# Tuning an antibody Fv against an archaeal dihydroneopterin aldolase

The starting design is an antibody Fv that meets its target, an archaeal dihydroneopterin aldolase, almost entirely through the heavy chain. Structures and outcomes here are all computed by comparing predicted complexes, and none is measured.

Target: MAYTIGLEGYEVHATHGWFDHELERTQPFVVDVTVVTASAGATQLDATVNYADLQGAVDAVLLESEQPYRLLEAMVDAILDRLMATPGVAKATVRIAKPEAPLPHPGGCPWVEASRATEAEP

Starting Fv: VH: EVQLVESGGGLVQPKGSLKLSCAASGFDFNIYSMNWVRQAPGKGLEWVARIDDTVPDDATYYADSVKDRFTISRDDSQSMLYLQMNNLKTEDTAMYYCVRRVIKRGRSGIARHFAYWGQGTLVTVSA VL: DIQMTQSTSSLSASLGDRVTISCRASQDISNGLNWYQQKPDGTVKVLIYYASKLQSGVPSRFSGSGSGTDYSLTISNLEQEDIATYFCQQYEDDPATFGGGTKLEIK

Co-folded model of the target and the binder:
Amino acid sequence: MAYTIGLEGYEVHATHGWFDHELERTQPFVVDVTVVTASAGATQLDATVNYADLQGAVDAVLLESEQPYRLLEAMVDAILDRLMATPGVAKATVRIAKPEAPLPHPGGCPWVEASRATEAEP
Amino acid sequence: EVQLVESGGGLVQPKGSLKLSCAASGFDFNIYSMNWVRQAPGKGLEWVARIDDTVPDDATYYADSVKDRFTISRDDSQSMLYLQMNNLKTEDTAMYYCVRRVIKRGRSGIARHFAYWGQGTLVTVSA
Amino acid sequence: DIQMTQSTSSLSASLGDRVTISCRASQDISNGLNWYQQKPDGTVKVLIYYASKLQSGVPSRFSGSGSGTDYSLTISNLEQEDIATYFCQQYEDDPATFGGGTKLEIK
Repeated sequence: MAYTIGLEGYEVHATHGWFDHELERTQPFVVDVTVVTASAGATQLDATVNYADLQGAVDAVLLESEQPYRLLEAMVDAILDRLMATPGVAKATVRIAKPEAPLPHPGGCPWVEASRATEAEP
Repeated sequence: EVQLVESGGGLVQPKGSLKLSCAASGFDFNIYSMNWVRQAPGKGLEWVARIDDTVPDDATYYADSVKDRFTISRDDSQSMLYLQMNNLKTEDTAMYYCVRRVIKRGRSGIARHFAYWGQGTLVTVSA
Repeated sequence: DIQMTQSTSSLSASLGDRVTISCRASQDISNGLNWYQQKPDGTVKVLIYYASKLQSGVPSRFSGSGSGTDYSLTISNLEQEDIATYFCQQYEDDPATFGGGTKLEIK
């Protein structure tokens, strides 16, 4: 049996972005993570992805990384890399929004979303 | 590769004016803050001014020694950095460098260093 | 403003020697310190950032150490290309300020 496990609306304040000022000044990032568990015959609790694993993957990229990310796409990819390396994960979806992003005109909340799945389809 | 090429230096009398230029290439100029750093003959280095990237506004910052006399500006369409120097003093005699910082994250905060330097342009203020 | 002091303005050493260049800040700068090399032709490059981290492409014979107000640059196995002036610079508080420099010559 496969479950969908999610972390919704996780707000992280960090210094990432396209422009140099974004690398020096904090701004909010709103992250949504969804993971689909692998279908397996094992019923061990340790094989189940827990909510802290989702938050930990986000924190590792947004708060603990030594190199700043200029692109939302790069942050999404980095979080997906960590989630897909976690035992018991069959598919992950990550979305990051920048509600205070510096846009040419006022308004809007840009975001990037991507999904990744294991190679279970040969 | 990152290239920064200064020009516009020369000999000028006290209280005179001069405008320095820096042509930038090899990187997306408009997303970076830019700096001027100077070195008086036989002396150490002194940061002079910074202008931030263009969005939302180009914030500018100056060393106290040049505040209200120097104006830093940029033209992103031409990838040019400028320094307008007014009311020049003999103490302003220096080699002026166009400089771009690199910003990194450390475990305890943000690390910054002046990573890319031009060749410099010499300004001499003499009666 | 934070004053940076390099008490030694010039230094002579032999090829292969180990040299140490000192830098003192007027207040605690919490490892917010860089080291720069200025070659005789005037070109400048960063060697060390955050007091002890080696910039990419810089030989491992360069190292930085220190904390608080006292910092050092060490060059081991000195080579001819190391003839230069070395500057420390703090970025802990605005404005960024530099030491007066230490000129290294080889006997």

Binder residues carry H: or L: for the heavy or light chain, numbered sequentially along each. Residues without a prefix are the target's.

CDR-H1 lies along W18, F19 and D20, with CDR-H2 beside F19 and H21. In CDR-H3, H:R101 and H:R112 form salt bridges with E24, while H:R105 reaches between T15 and the stretch from L63 to P68. L:K53 pairs with E66. Each mutant is made from and compared with the template, the best design so far.

## H:P56S/R105N/G106I

In the presence of H:P56S/R105N/G106I, predicted binding appears enhanced. H:N105 keeps the arginine's main-chain hydrogen bond with E66 and bonds to the backbone of T15, L62 and S65. A short amide plausibly suits this gap lined with peptide groups. H:I106 rests on E66, where glycine had no stable contact, and H:S56 settles against H21, which proline only grazed.

Nearby, H:R107 engages L63 and E64, and H:Y32 bonds to R70, although CDR-H2 loses its polar links to H21 and R25. The three swaps share the credit, and this mutant becomes the template.

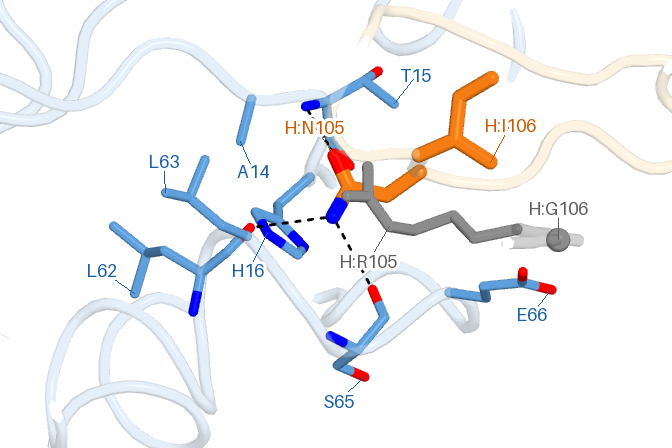
H:R105N and H:G106I near T15, L62, S65 and E66, with old side chains gray, new ones orange and target residues blue. Dashes in these pictures mark polar contacts in a single prediction; the text follows the consensus of the predictions, so the two can differ.

## H:N30G/V55S/R107D

For H:N30G/V55S/R107D, the prediction is sharply reduced binding. The model finds no reliable placement, so only the old contacts can guide us. H:V55 lay against F19 and H21, and serine offers less nonpolar surface. H:D107 replaces E64's salt-bridge partner with a like charge. H:N30 had no lasting contact. The template stays.

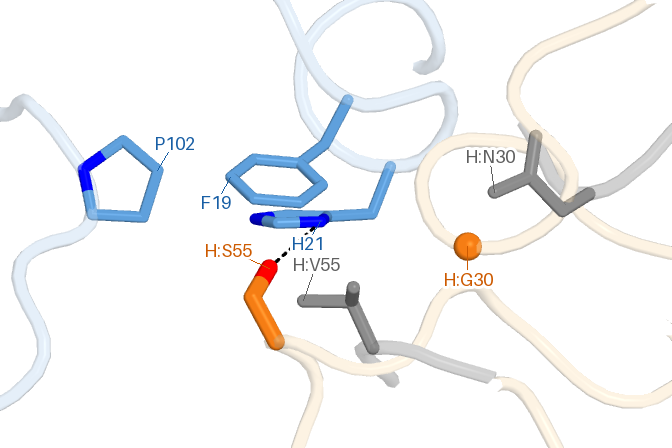
H:V55S and H:N30G, shown with F19, H21 and P102.

## H:S33Y/N105K/G109D

If the binder takes on H:S33Y/N105K/G109D, its engagement will likely be severely impaired. No trustworthy complex emerges. Lysine cannot reproduce the donor-and-acceptor amide of H:N105. Tyrosine adds bulk where the H:S33 backbone bonds to D20, and aspartate adds charge where H:G109 skimmed T26. Any of these could be responsible, and none is kept.

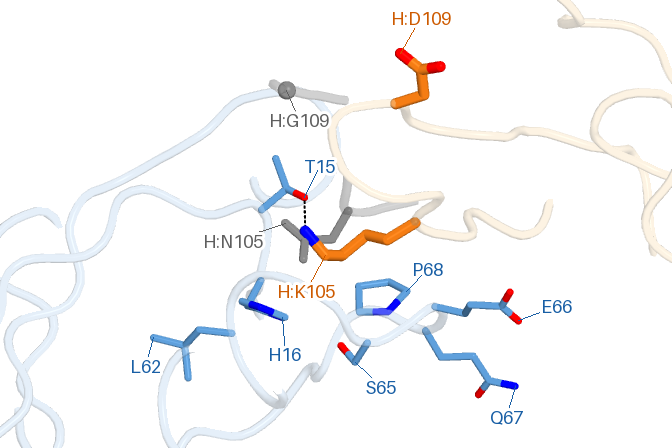
H:N105K and H:G109D amid T15, H16, L62 and S65 through P68.

## H:Y32F/N105D

The H:Y32F/N105D mutant is one to drop, as it is predicted to bind far worse. Its position on the target is uncertain. Phenylalanine lacks the hydroxyl that can bond to R70. Aspartate has asparagine's shape, but its side chain cannot donate hydrogen bonds to backbone carbonyls, and it brings negative charge near E66. That makes H:N105D a reasonable suspect, though it is not tested alone.

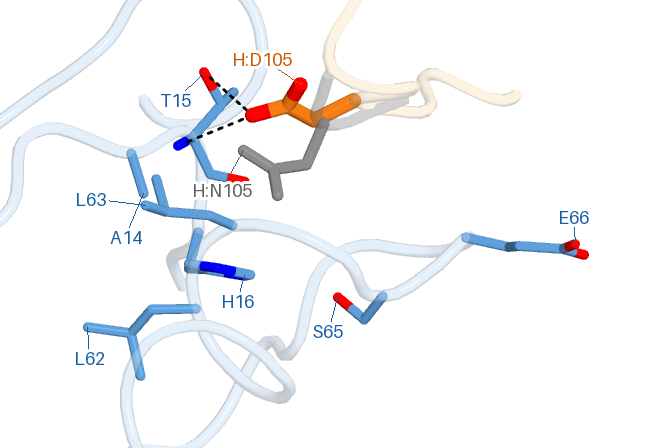
H:N105D with T15, H16, L62, S65 and E66.

## H:I31K/Y32K/R112Y

For H:I31K/Y32K/R112Y, the modelled interface binds worse. H:K31 keeps its contacts with F19 and D20 and adds W18, while H:K32 trades the R70 hydrogen bond for a salt bridge with D20. However, H:Y112 only brushes E24, where arginine formed a salt bridge, and H:N105 loses its bonds to S65 and E66. The CDR-H3 losses seem to outweigh the CDR-H1 gains, so the template stands.

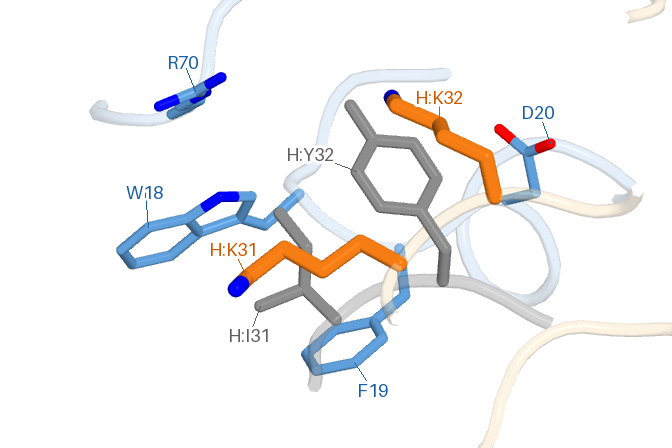
H:I31K and H:Y32K beside W18, F19, D20 and R70.

## H:D52P/R101D/R107S

With H:D52P/R101D/R107S, predicted binding appears diminished. H:D101 gives up the salt bridge to E24, and H:S107 leaves L63 and E64 for a glancing contact with T26. Position H:52 has no persistent contact before or after. The binder shifts, and the bonds from H:Y32 to R70 and H:N105 to L62 disappear. Removing two arginines from an acidic surface is a likely cause. These swaps are set aside.

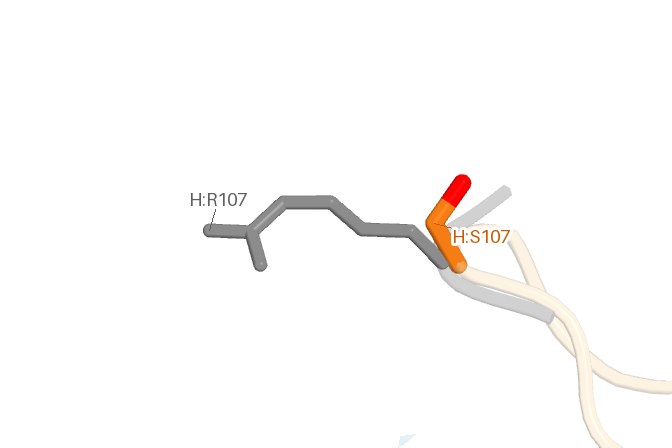
H:R107S, with the old binder overlaid on the new pose and no target residue near enough to draw.

## H:Y32Q/R101K/N105M

The computed call on H:Y32Q/R101K/N105M is much weaker binding. The model cannot dock it convincingly. Methionine has no amide to offer the backbone around H:105. Lysine keeps the charge facing E24 but lacks arginine's broad bonding group, and glutamine removes the ring that lay on D20. Their effects cannot be separated, and the template is unchanged.

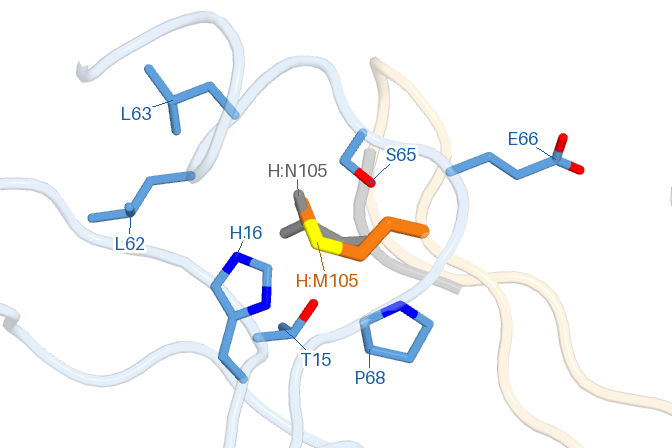
H:N105M among T15, H16, L62, S65 and E66.

## H:I31K/Y32W/S56G

If the binder carries H:I31K/Y32W/S56G, engagement is expected to suffer greatly. No dependable arrangement is found. H:K31 sat against the target in an earlier mutant, which shifts some suspicion to its companions. Tryptophan may crowd the space by D20 and R70, while glycine removes the side chain at H21 and may loosen CDR-H2. Nothing carries forward.

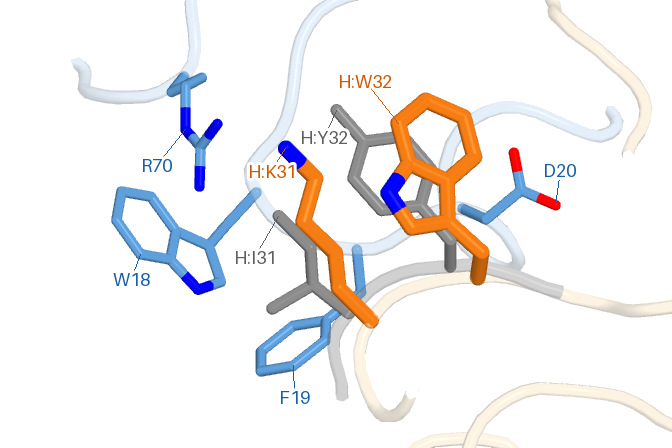
H:I31K and H:Y32W next to W18, F19, D20 and R70.

## H:S56T/N105Y/R112Q

The H:S56T/N105Y/R112Q mutant is a discard, with far worse predicted binding. Its docking is unresolved. A rigid ring is unlikely to reproduce the backbone bonds of H:N105, and neutral glutamine cannot form the H:R112 salt bridge with E24. Threonine is a milder change beside H21, but its own effect is unknown.

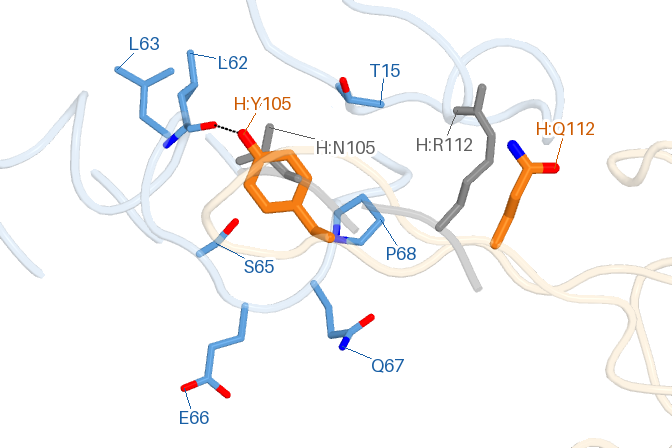
H:N105Y and H:R112Q, drawn with T15, L62, L63 and S65 through P68.

## H:Y32T/I103Y/I110N

For H:Y32T/I103Y/I110N, the interface is predicted to bind better. In the template, H:I103 touched only L23, whereas tyrosine spans D20, L23 and E24 and hydrogen-bonds to E24. H:I110 leaned on T15, E24, R25 and T26. Asparagine keeps T15 and bonds to the backbone of L23 and E24, plausibly satisfying exposed groups at the helix end.

H:R50 also gains a salt bridge with E24, and H:D52 replaces H:D53 against H21. H:T32 stays on D20 without the R70 bond, so that bond appears dispensable here. All three swaps enter the new template.

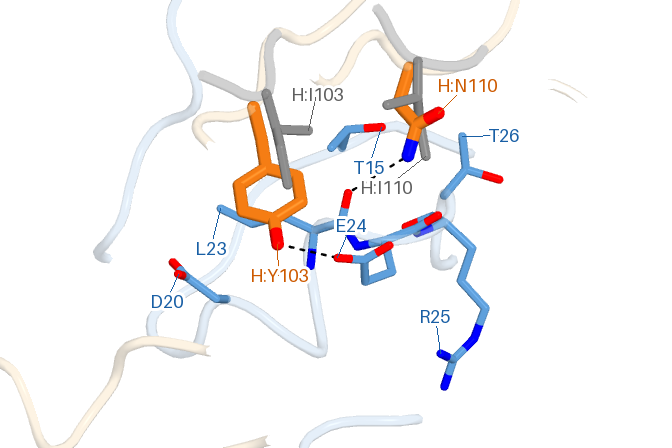
H:I110N and H:I103Y around T15, D20 and L23 through T26.

## H:Y103F/N105S/R107F

In the presence of H:Y103F/N105S/R107F, modelled binding appears greatly diminished. H:F103 covers the same residues as tyrosine but cannot hydrogen-bond to E24. H:S105 holds S65 and E66 yet loses T15 and L62, apparently too short to bridge the gap. H:F107 abandons L63 and E64, and H:K104 loses its bond to Q67. Polar contacts thus fall away at all three swapped positions, and the template remains.

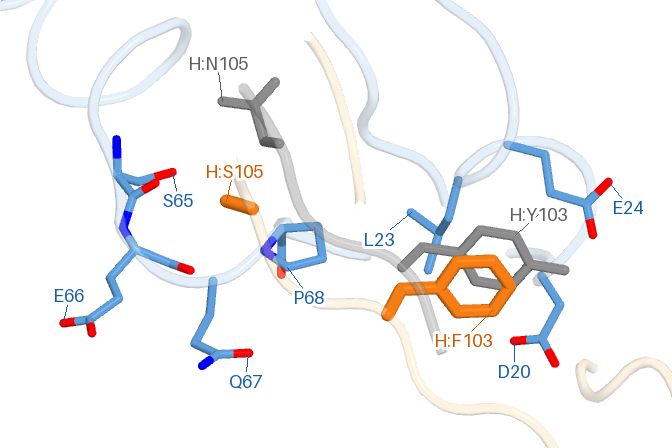
H:N105S and H:Y103F with D20, L23, E24 and S65 through P68.

## H:Y103N/K104R/G109H

The prediction for H:Y103N/K104R/G109H is a steep drop in binding. H:N103 retains only L23, suggesting that a polar group without the ring's reach is not enough. H:H109 loses glycine's backbone bond to T15, and H:R50 lets go of E24. H:R104 repeats lysine's contacts with E66 and Q67, making it the least suspicious swap. The mutant is not adopted.

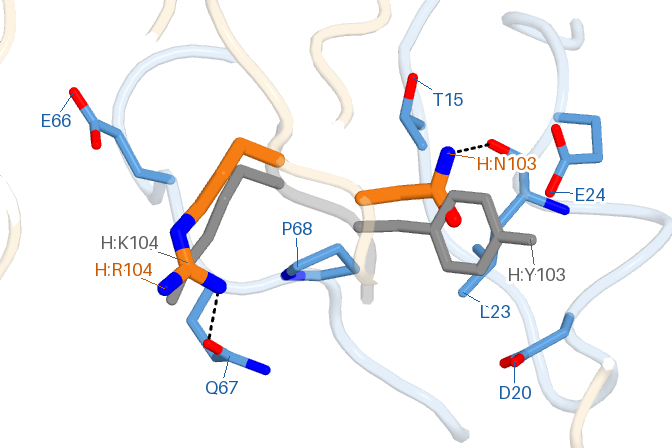
H:Y103N and H:K104R near D20, L23, E24, E66 and Q67.

## H:T32M/S33T/D52S

If the binder takes on H:T32M/S33T/D52S, its engagement will likely be much weaker. The local changes look modest: H:M32 keeps D20 and adds R70, H:T33 preserves the backbone bond to D20, and H:S52 loses H21. Farther away, H:R50 releases E24 and H:K104 releases Q67. A subtle repositioning may be involved, but the contacts do not fully explain so large a loss. The template holds.

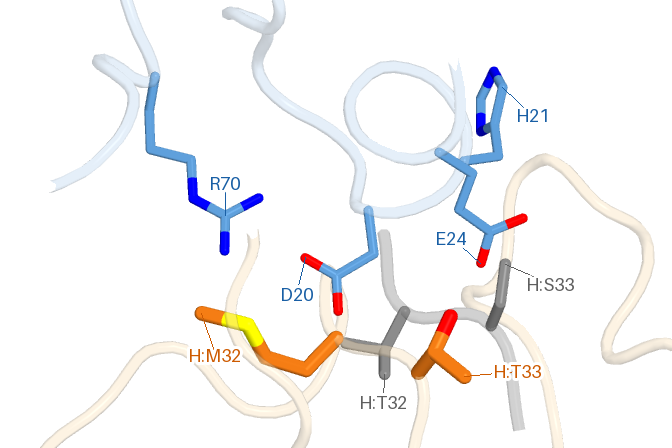
H:S33T and H:T32M alongside D20, H21, E24 and R70.

## L:K53R/Y91A

The L:K53R/Y91A mutant is a keeper, predicted to bind better. L:R53 maintains the salt bridge with E66, though without lysine's close packing. Neither tyrosine nor alanine at L:91 makes sustained contact with the target. L:D94 comes near the like-charged E24, and H:R112 loses a bond to the E24 backbone. These contacts do not account for the gain, and neither swap can be credited alone. Both are retained.

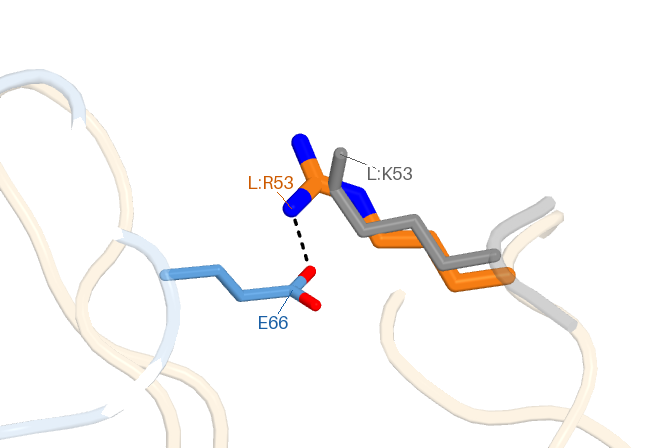
L:K53R beside E66.

## The resulting design

The best design combines H:Y32T/P56S/I103Y/R105N/G106I/I110N with L:K53R/Y91A. It is predicted to bind far better than the start, with moderate confidence in the modelled interface.

Final Fv: VH: EVQLVESGGGLVQPKGSLKLSCAASGFDFNITSMNWVRQAPGKGLEWVARIDDTVSDDATYYADSVKDRFTISRDDSQSMLYLQMNNLKTEDTAMYYCVRRVYKNIRSGNARHFAYWGQGTLVTVSA VL: DIQMTQSTSSLSASLGDRVTISCRASQDISNGLNWYQQKPDGTVKVLIYYASRLQSGVPSRFSGSGSGTDYSLTISNLEQEDIATYFCQQAEDDPATFGGGTKLEIK

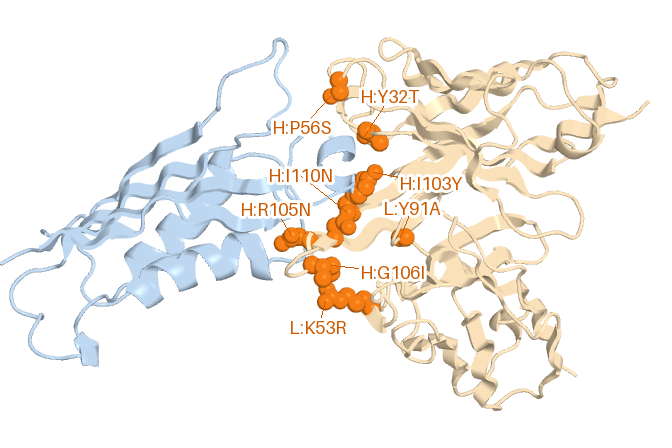
The whole final complex, with the target pale blue, the binder pale orange and side chains that differ from the start as orange spheres.

## What this target wants

The predictions favor positive partners for the acidic surface: H:R50, H:R101 and H:R112 at E24, H:R107 at E64, and L:R53 at E66. They favor neutral amides where target backbone is exposed, with H:N105 bridging T15, L62 and S65, and H:N110 meeting L23 and E24. At H:103 they favor tyrosine, which offers both a broad ring and a hydroxyl for E24. Along the other edge, H:I31 and H:V55 give F19 nonpolar contact, small residues at H:32 and H:33 sit by D20, and H:D52 and H:S56 flank H21.

The predictions argue against neutralizing or reversing the interface arginines at H:101, H:107 and H:112, replacing H:N105 or H:Y103, or enlarging H:G109. Because every mutant combines swaps, these preferences are inferences from the overall pattern rather than tests of single residues.